# Reading a minibinder against a dienelactone hydrolase domain, one substitution at a time

The target is a dienelactone hydrolase domain-containing protein from Rhodospirillales.

Target: MLKRDNDQGTDNMSGQEINIPYLSRLLPGYIAEPLNGRKPGVVVIGAIFGVDDDIKAITERLAANGYPAIAPNMFWEDAEDTDVLPVSPEGSERGRARAARVNRDAGVAYIAAAIETLRASPRCNGKIALQGYCFGGPFMVQASARLDISAGFSYHGSYVEKFVSEFGQITCPVQFHYGDNDAVAPMEGAVSVVQAACADRHDAEVFIYSGGEHSYMFPSRAGVYLEDAAELSWQRTFELLASL

Starting binder: MEFYDPITGVRLTYEEVVEKLKEGEAKLRIINGKYWVKVYIPELIFMPTVMELTKEEYEELKKAV

The predicted pose of the binder on its target:
Amino acid sequence: MLKRDNDQGTDNMSGQEINIPYLSRLLPGYIAEPLNGRKPGVVVIGAIFGVDDDIKAITERLAANGYPAIAPNMFWEDAEDTDVLPVSPEGSERGRARAARVNRDAGVAYIAAAIETLRASPRCNGKIALQGYCFGGPFMVQASARLDISAGFSYHGSYVEKFVSEFGQITCPVQFHYGDNDAVAPMEGAVSVVQAACADRHDAEVFIYSGGEHSYMFPSRAGVYLEDAAELSWQRTFELLASL
Amino acid sequence: MEFYDPITGVRLTYEEVVEKLKEGEAKLRIINGKYWVKVYIPELIFMPTVMELTKEEYEELKKAV
């Protein structure tokens, strides 16, 4: 009868800061691992605000469902803003500026390093999926096209349509989740381009959620978070992950 | 009467919101039993501006357009 030693035992599923070996350097990240089991690992590629509380909660949700997960700091080498930025007009401006400065080949290499760290976890079975949120959507595409990836997911991805030329190199199932009211990814010109690029592949699906806006997946964004759409996005995510 | 989004810090008067609604630069929404006006602000497209309304404010805005 003792549940003891742990008024802190509930932290077994919570994540922690981690240093990801990258060449001879240490790339900061956030990792969460299940208590047991061996399932595909998931790399979580966050939005322009960095590895903030929304991204940490996503990483922890994956682990709570049995999938070891890691979120690398994609901005760790930025000249001005290497840390988490606030969800505010100033944070958005600085975040967009650092997103424009990121070297895309380097970003894919950061994801590759995160994958190797995740594969070293005893909870990972060696298969890897990618989740990209907003800024992370194009990186999911690029990394899936170039690395050994078993499934890819984009949620309210920004500018994914500018990367459709890489779709032909993606050999794994991918899902693109969009709201139909997202000003960053309008139905005409953004979502429609991604839909057209997916049209001849049954393993590339585009899901569109009525009333969904940019960041509809993030509970911290009151008035934007669309719970039914977010939970359906997660249901579809877990269905694909469970098939791996 | 002012409307405020604590996340973006945007404040608009009643008249400014009515103008934006009439111009198609705002939209009234009901999400999870709460009332909102979404305002499109080009500089903030990565951060939708949303202002929570009372039911009375929602109905007043709806009538004004």
């Amino acid at each position: 009868m003792l549940k003891r030693d742990n008024d802190q035992g509930t932290d077994n599923m919570s994540g922690q800061e981690i240093n990801i070996p990258y060449l001879s350097r240490l790339l900061p990240g956030y990792i969460a691992e299940p208590l047991n089991g061996r399932k595909p690992g998931v790399v979580v590629i966050g939005a322009i605000f960095g590895v903030d509380d929304d991204i940490k909660a996503i990483t922890e949700r994956l682990a709570a469902n049995g999938y070891p997960a890691i979120a690398p700091n994609m901005f760790w080498e930025d000249a001005e803003d290497t840390d988490v930025l606030p969800v505010s007009p100033e944070g958005s401006e600085r975040g967009r500026a650092r997103a424009a400065r990121v070297n895309r080949d380097a970003g894919v290499a950061y994801i590759a390093a995160a994958i190797e760290t995740l594969r070293a976890s005893p909870r990972c079975n060696g298969k890897i999926a990618l989740q990209g949120y907003c800024f992370g959507g194009p990186f999911m595409v690029q990394a899936s096209a170039r690395l050994d990836i078993s499934a890819g997911f984009s949620y309210h991805g920004s500018y994914v349509e500018k990367f459709v030329s890489e779709f032909g190199q993606i050999t794994c199932p991918v899902q693109f989740h969009y709201g139909d009211n997202d000003a960053v990814a309008p139905m005409e010109g953004a979502v429609s381009v991604v839909q057209a690029a997916c049209a001849d592949r049954h393993d590339a699906e585009v899901f569109i959620y009525s009333g969904g806006e940019h960041s509809y997946m993030f509970p911290s964004r009151a008035g934007v978070y669309l719970e039914d759409a977010a939970e359906l996005s997660w249901q579809r995510t877990f269905e694909l992950l469970a098939s791996l | 009467m002012e409307f405020y989004d604590p996340i973006t810090g945007v404040r608009l008067t009643y008249e400014e919101v009515v103008e934006k609604l009439k111009e198609g630069e705002a939209k009234l929404r009901i999400i999870n039993g709460k009332y909102w006006v979404k305002v499109y602000i080009p500089e903030l497209i990565f951060m939708p501006t949303v202002m929570e309304l009372t039911k009375e404010e929602y109905e007043e805005l709806k009538k004004a357009v």

The structures and the binding changes below are a computational model's predictions; nothing here was observed in an experiment.

## 1. Pro48Asp

Pro48Asp, applied to this binder, was predicted to yield a looser binder of the target. Pro48 sat in a loop against the target's Val224. Asp48 still touched Val224 and added a salt bridge with the target's Arg221, while the binder's Tyr40 gained a hydrogen bond to Asn181. However, the binder's Val50 lost its contact with Val224. A likely reason is that a charged side chain suits the nonpolar Val224 poorly, and the new salt bridge did not make up for it. Pro48 stayed.

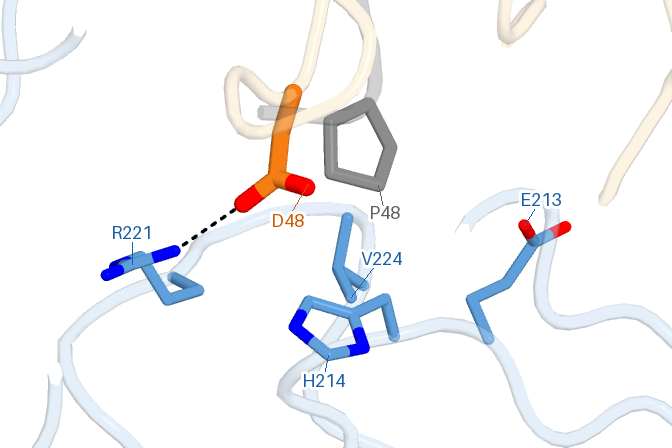
Close-up of Pro48Asp, with the old side chain in gray, the new one in orange and target residues Glu213, His214, Arg221 and Val224 in blue. Only one of the repeated predictions is pictured each time, with dashes for its possible hydrogen bonds; the text goes by what most predictions agree on, which may be fewer bonds.

## 2. Ile45Pro, Phe46Glu and Met47Leu

There was reason to expect that Ile45Pro, Phe46Glu and Met47Leu together would make binding to the target stronger. All three lie in one binder loop. Phe46 had packed against the target's Arg96, Cys134, Ser158, Tyr159 and Val184; Glu46 gave up most of that for a salt bridge with Arg96 and a hydrogen bond to Ser92. Leu47 kept Ser88, Pro89 and Ser92 but lost Val87, and Pro45 kept Ala183 but lost Val184. The charge pairing with Arg96 is a plausible source of the gain, though the three changes were not separated. All three were carried forward in the new running best.

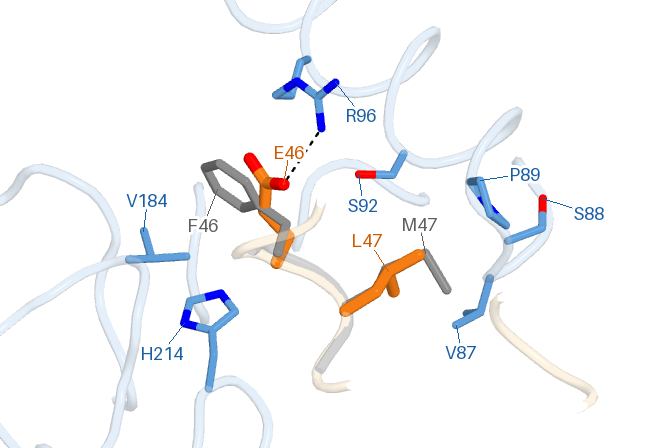
Close-up of Phe46Glu and Met47Leu, with target residues including Ser88, Pro89, Ser92 and Arg96.

## 3. Ile31Val, Val50Thr and Glu60Ile

Ile31Val, Val50Thr and Glu60Ile, tested together against the target: predicted unfavorable. Val31 kept the same light contact with the target's Gly223, Tyr225 and Leu226 that Ile31 had, and residue 60, on a helix, met no target residue either way. Thr50 gained a hydrogen bond to the backbone of Ala222 but lost Val224. Nearby, Pro45 lost Ala183 and Pro48 lost Glu213. The hydrogen bond may not have repaid those losses, but the set cannot be split, and none of it was kept.

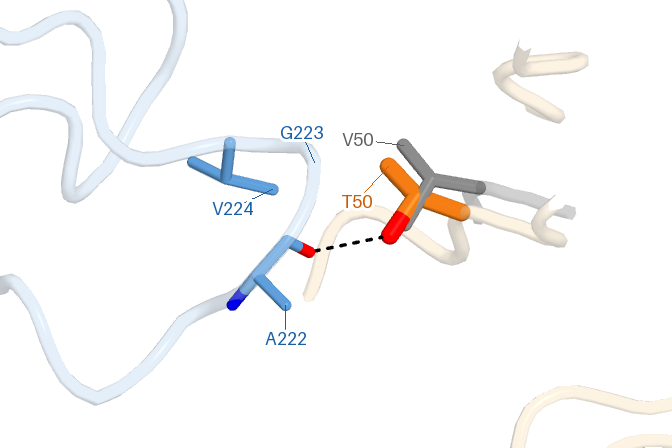
Close-up of Val50Thr, with target residues Ala222, Gly223 and Val224.

## 4. Glu46Met and Leu47Glu

Per the model, Glu46Met with Leu47Glu probably lowers affinity for the target, and by a large margin. In the running best, Glu46 paired with the target's Arg96 and Leu47 packed on Ser88, Pro89 and Ser92. For this variant the model could not settle on a placement, so there are no new contacts to read. Met46 cannot form a salt bridge, and Glu47 would put charge where a nonpolar side chain had packed; either could be to blame. Glu46 and Leu47 stayed.

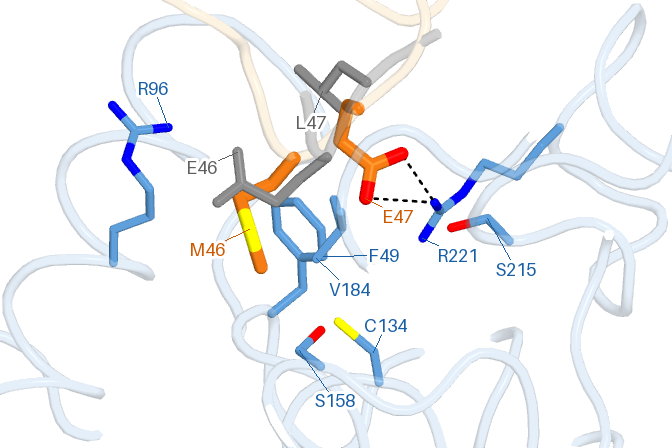
Close-up of Glu46Met and Leu47Glu, with target residues including Arg96, Cys134, Val184 and Arg221.

## 5. Ile31Leu

Variant Ile31Leu was expected to have lower target affinity than the running best. Ile31, on a strand, made only light contact with the target's Gly223, Tyr225 and Leu226; Leu31 packed more firmly, but on Leu226 alone. Lys38 gained a hydrogen bond to the backbone of Asn181, and the backbone of Glu43 gained one to Arg96, while Pro45 lost Ala183. On balance these contacts do not explain the drop. Ile31 stayed.

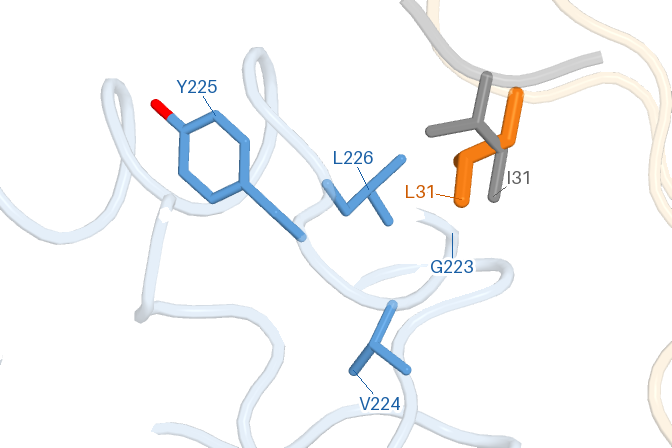
Close-up of Ile31Leu, with target residues Gly223, Val224, Tyr225 and Leu226.

## 6. Asn32Asp and Val50Ala

Asn32Asp with Val50Ala, applied to this binder, was predicted to yield a binder of the target about equivalent to the running best. Asn32 had made a hydrogen bond to the backbone of the target's Tyr225; Asp32 lost it and sat near Glu227, a like charge. Ala50 kept Gly223 but not Val224. Arg29 lost its salt bridge with Glu213 and its hydrogen bond to the Gly211 backbone, while Lys38 gained one to the backbone of Gly223. Gains and losses may have offset each other. Neither substitution was carried forward.

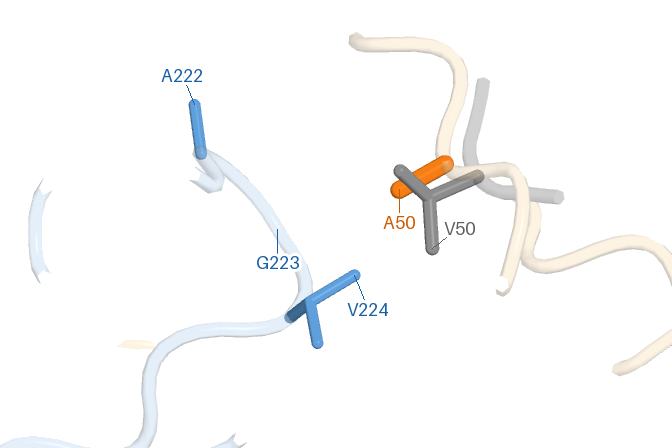
Close-up of Val50Ala, with target residues Ala222, Gly223 and Val224.

## 7. Glu46Gln and Leu47Arg

There was reason to expect that Glu46Gln with Leu47Arg would make binding to the target much weaker. Gln46 is close in size to Glu46 but has no charge to pair with the target's Arg96, and Arg47 would replace a nonpolar side chain with a positive one in a region that already holds Arg96. Again the model gave no trustworthy placement, so this reasoning rests on the old contacts only, and the two effects remain tangled. Glu46 and Leu47 stayed.

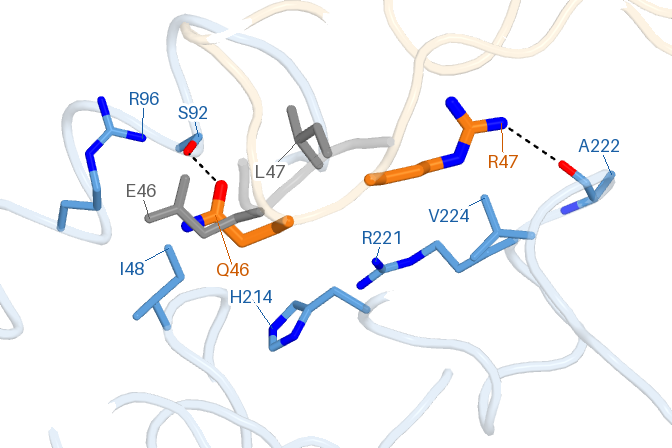
Close-up of Glu46Gln and Leu47Arg, with target residues including Ser92, Arg96, His214 and Arg221.

## 8. Ile31His and Pro48Met

Ile31His and Pro48Met against the target: strongly unfavorable, by prediction. Ile31 had lightly touched Gly223, Tyr225 and Leu226, and Pro48 had packed on Glu213 and Val224. The variant's position on the target was too uncertain to read. His31 is more polar than isoleucine, and Met48 is more flexible than proline, so either might have hurt. Both original residues stayed.

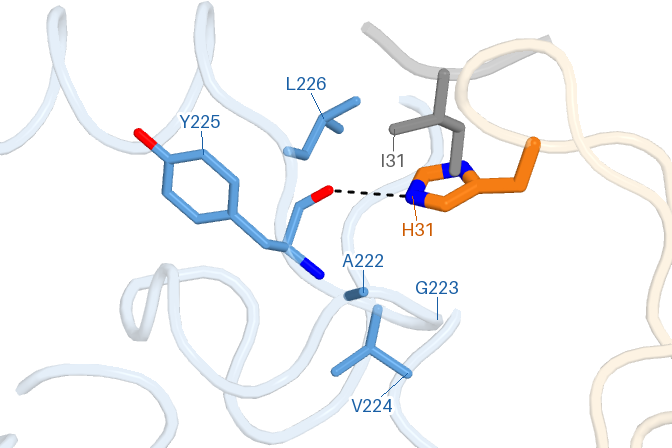
Close-up of Ile31His, with target residues including Gly223, Val224, Tyr225 and Leu226.

## 9. Ile7Thr and Ile41Asp

Per the model, Ile7Thr with Ile41Asp probably boosts affinity for the target, and by a large margin. Both sit in loops. Thr7 kept the contact with the target's Val87 that Ile7 had, and residue 41 touched nothing on the target before or after. The changes appeared elsewhere: Tyr40 gained a hydrogen bond to Glu213, Lys38 gained one to the backbone of Gly223, and Pro45 regained Val184, while Leu47 lost Ser92 and Pro48 lost Glu213 and Val224. The new polar contacts may account for the gain, but which substitution brought them is unknown. Both were carried forward in a new running best.

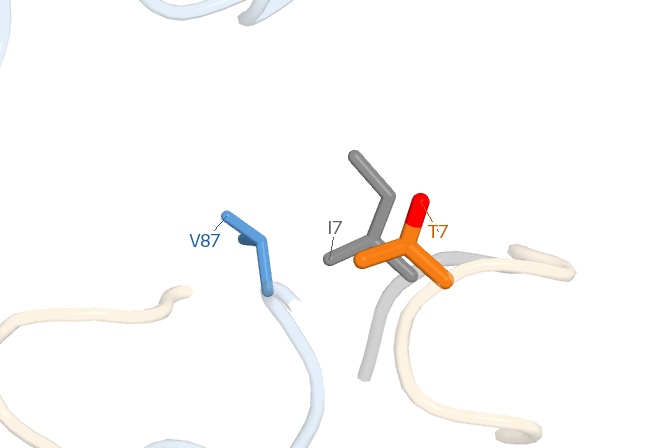
Close-up of Ile7Thr, with target residue Val87.

## 10. Ile31Leu, on the new background

Variant Ile31Leu was again tested, and its target affinity was predicted to be far lower than that of the running best. Leu31 packed on the target's Gly223, Val224 and Leu226, more contact than Ile31 had made. Yet Tyr40 lost its hydrogen bond to Glu213, and Glu46 lost its bond to Ser92. The extra packing may have come at the expense of those polar contacts. Ile31 stayed.

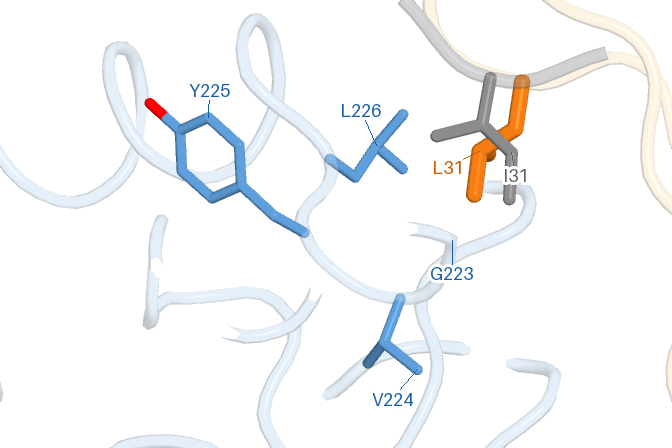
Close-up of Ile31Leu in the later background, with target residues Gly223, Val224, Tyr225 and Leu226.

## 11. Leu44Glu

Leu44Glu, applied to this binder, was predicted to yield a much looser binder of the target. Leu44 had packed on the target's Pro89. Glu44 left it and took up a salt bridge with Arg96 and a hydrogen bond to Ser92, while Glu46 lost both of those same contacts. The likely reading is that the new acid replaced an existing charge pair rather than adding one, at the cost of nonpolar packing. Leu44 stayed.

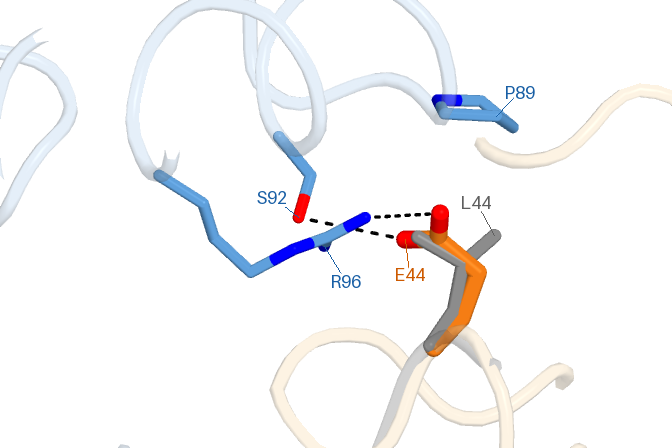
Close-up of Leu44Glu, with target residues Pro89, Ser92 and Arg96.

## 12. Lys38Asp and Glu46Asp

There was reason to expect that Lys38Asp with Glu46Asp would make binding to the target far weaker. Lys38, on a strand, had a salt bridge with the target's Glu213; Asp38 would set a negative charge near that negative residue. Asp46 keeps the charge that paired with Arg96, but on a shorter side chain. The model found no dependable placement, and the pair was not separated, though the charge reversal at 38 is the more drastic change chemically. Lys38 and Glu46 stayed.

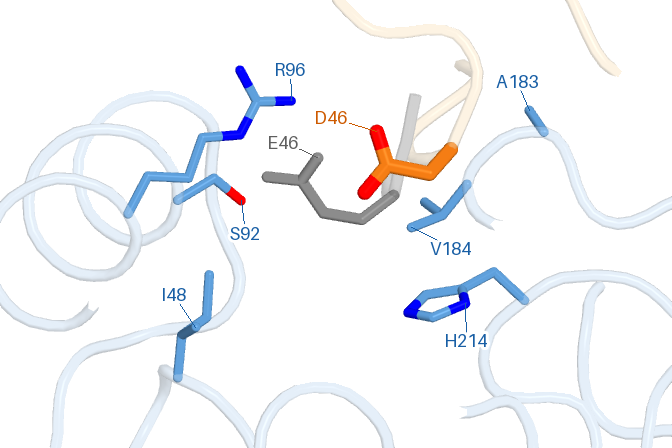
Close-up of Glu46Asp, the variant laid onto the earlier design's pose, with target residues including Ser92, Arg96 and Val184.

## 13. Val50Ala

Val50Ala, now alone, against the target: predicted favorable. Val50, on a strand, had packed on the target's Gly223, and Ala50 did the same, with no other contact changing. The listed contacts therefore do not explain the gain; a smaller side chain may simply fit more easily beside the glycine. Ala50 was carried forward in a new running best.

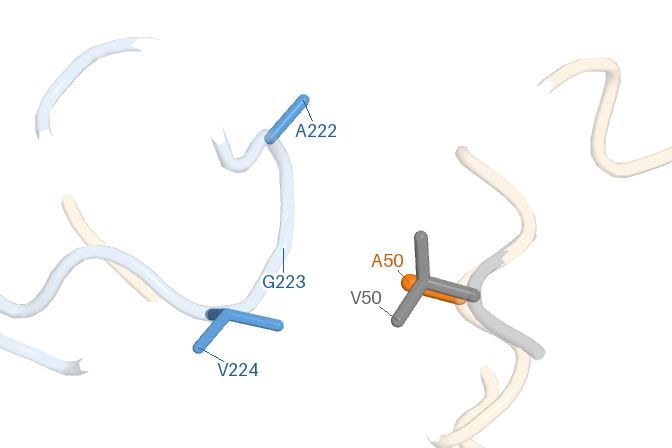
Close-up of Val50Ala, with target residues Ala222, Gly223 and Val224.

## 14. Leu12Tyr

Per the model, Leu12Tyr probably lowers affinity for the target. Residue 12, on a strand, touched no target residue as leucine or as tyrosine. Arg29 lost its packing on Gly211, and the backbone of Glu46 lost a hydrogen bond to Arg221, while the backbone of Glu43 gained one to Arg96. The effect, if real, is indirect, and the contacts do not show how it arises. Leu12 stayed.

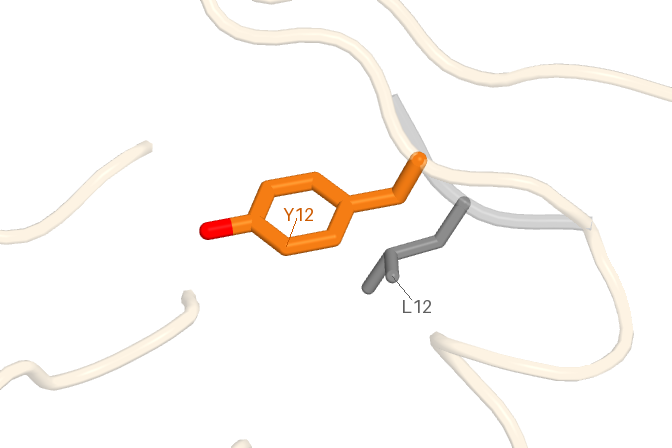
Close-up of Leu12Tyr, where no target residue is close enough to be drawn.

## 15. Ile31Ala and Leu47Asp

Variant Ile31Ala with Leu47Asp was expected to have far lower target affinity than the running best. Leu47 had packed on the target's Val87, Ser88 and Pro89, and Ile31 had made its usual light contact. No reliable placement emerged. Asp47 would bring charge into a largely nonpolar contact, and Ala31 would shrink another, so both may have contributed. Ile31 and Leu47 stayed.

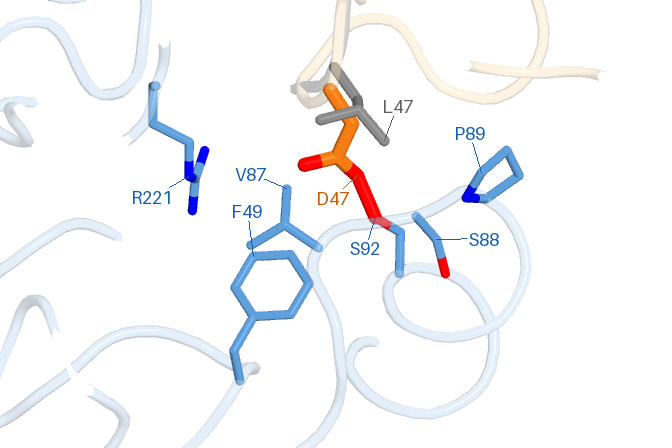
Close-up of Leu47Asp, with target residues including Val87, Ser88, Pro89 and Ser92.

## 16. Asn32Phe

Asn32Phe, applied to this binder, was predicted to yield a much looser binder of the target. Asn32 had made hydrogen bonds to the backbone of the target's Tyr225 and Glu227. A phenylalanine side chain cannot make them, and it is much bulkier, which probably explains the drop, although the variant's own placement was too uncertain to confirm it. Asn32 stayed.

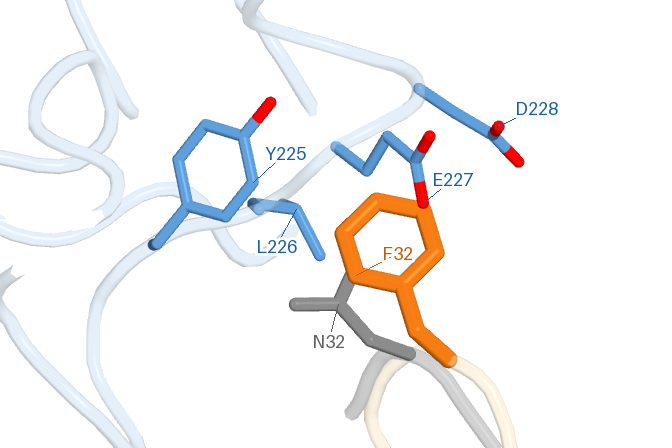
Close-up of Asn32Phe, the variant laid onto the earlier design's pose, with target residues Tyr225, Leu226, Glu227 and Asp228.

## The best design

The overall best was the design reached with Val50Ala, predicted to bind far more tightly than the start. It carries Ile7Thr, Ile41Asp, Ile45Pro, Phe46Glu, Met47Leu and Val50Ala.

Final binder: MEFYDPTTGVRLTYEEVVEKLKEGEAKLRIINGKYWVKVYDPELPELPTAMELTKEEYEELKKAV

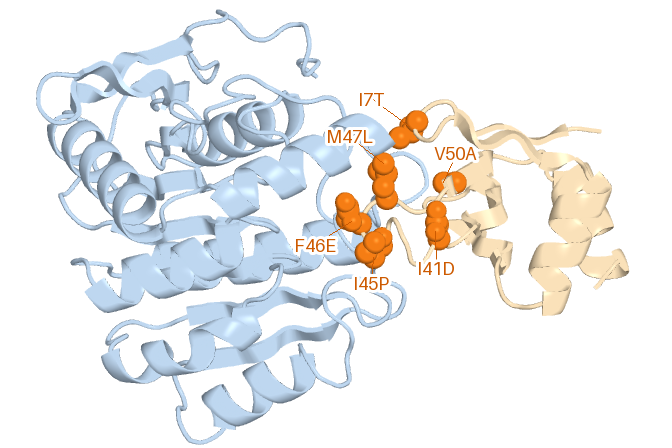
The whole final complex, with the target in pale blue, the binder in pale orange and the side chains that differ from the start as orange spheres.

## What this target wants from a binder

The predictions favor an acid at binder position 46, facing the target's Arg96. Glutamate arrived in a winning set, and the variants with Met, Gln or Asp there all fell far behind, though always with a second substitution. Next to it, positions 44 and 47 favor leucine against Pro89 and its neighbors. Glutamate at 44 failed on its own; Glu, Arg and Asp at 47 failed only in company.

Around the target's Glu213, the predictions favor the basic Arg29 and Lys38, with Tyr40 adding a hydrogen bond. Avoid an acid at 38, with the caveat that it was tried only alongside Glu46Asp. Arg29 and Tyr40 were never varied, nor was Trp36, which packs on Ala222 and Gly223.

Position 32 favors a small polar side chain that can reach the backbone of Tyr225 and Glu227. Phenylalanine was predicted to be far worse, while aspartate, paired with Val50Ala, came out about even. Position 50 favors a small residue beside Gly223: alanine alone helped in the later background.

Keep isoleucine at 31, since leucine lost in both backgrounds despite packing more, and keep proline at 48, where aspartate lost on its own. Finally, positions 12 and 41 touch nothing on the target, yet designs changed there still shifted in the predictions, so residues away from the interface deserve testing too.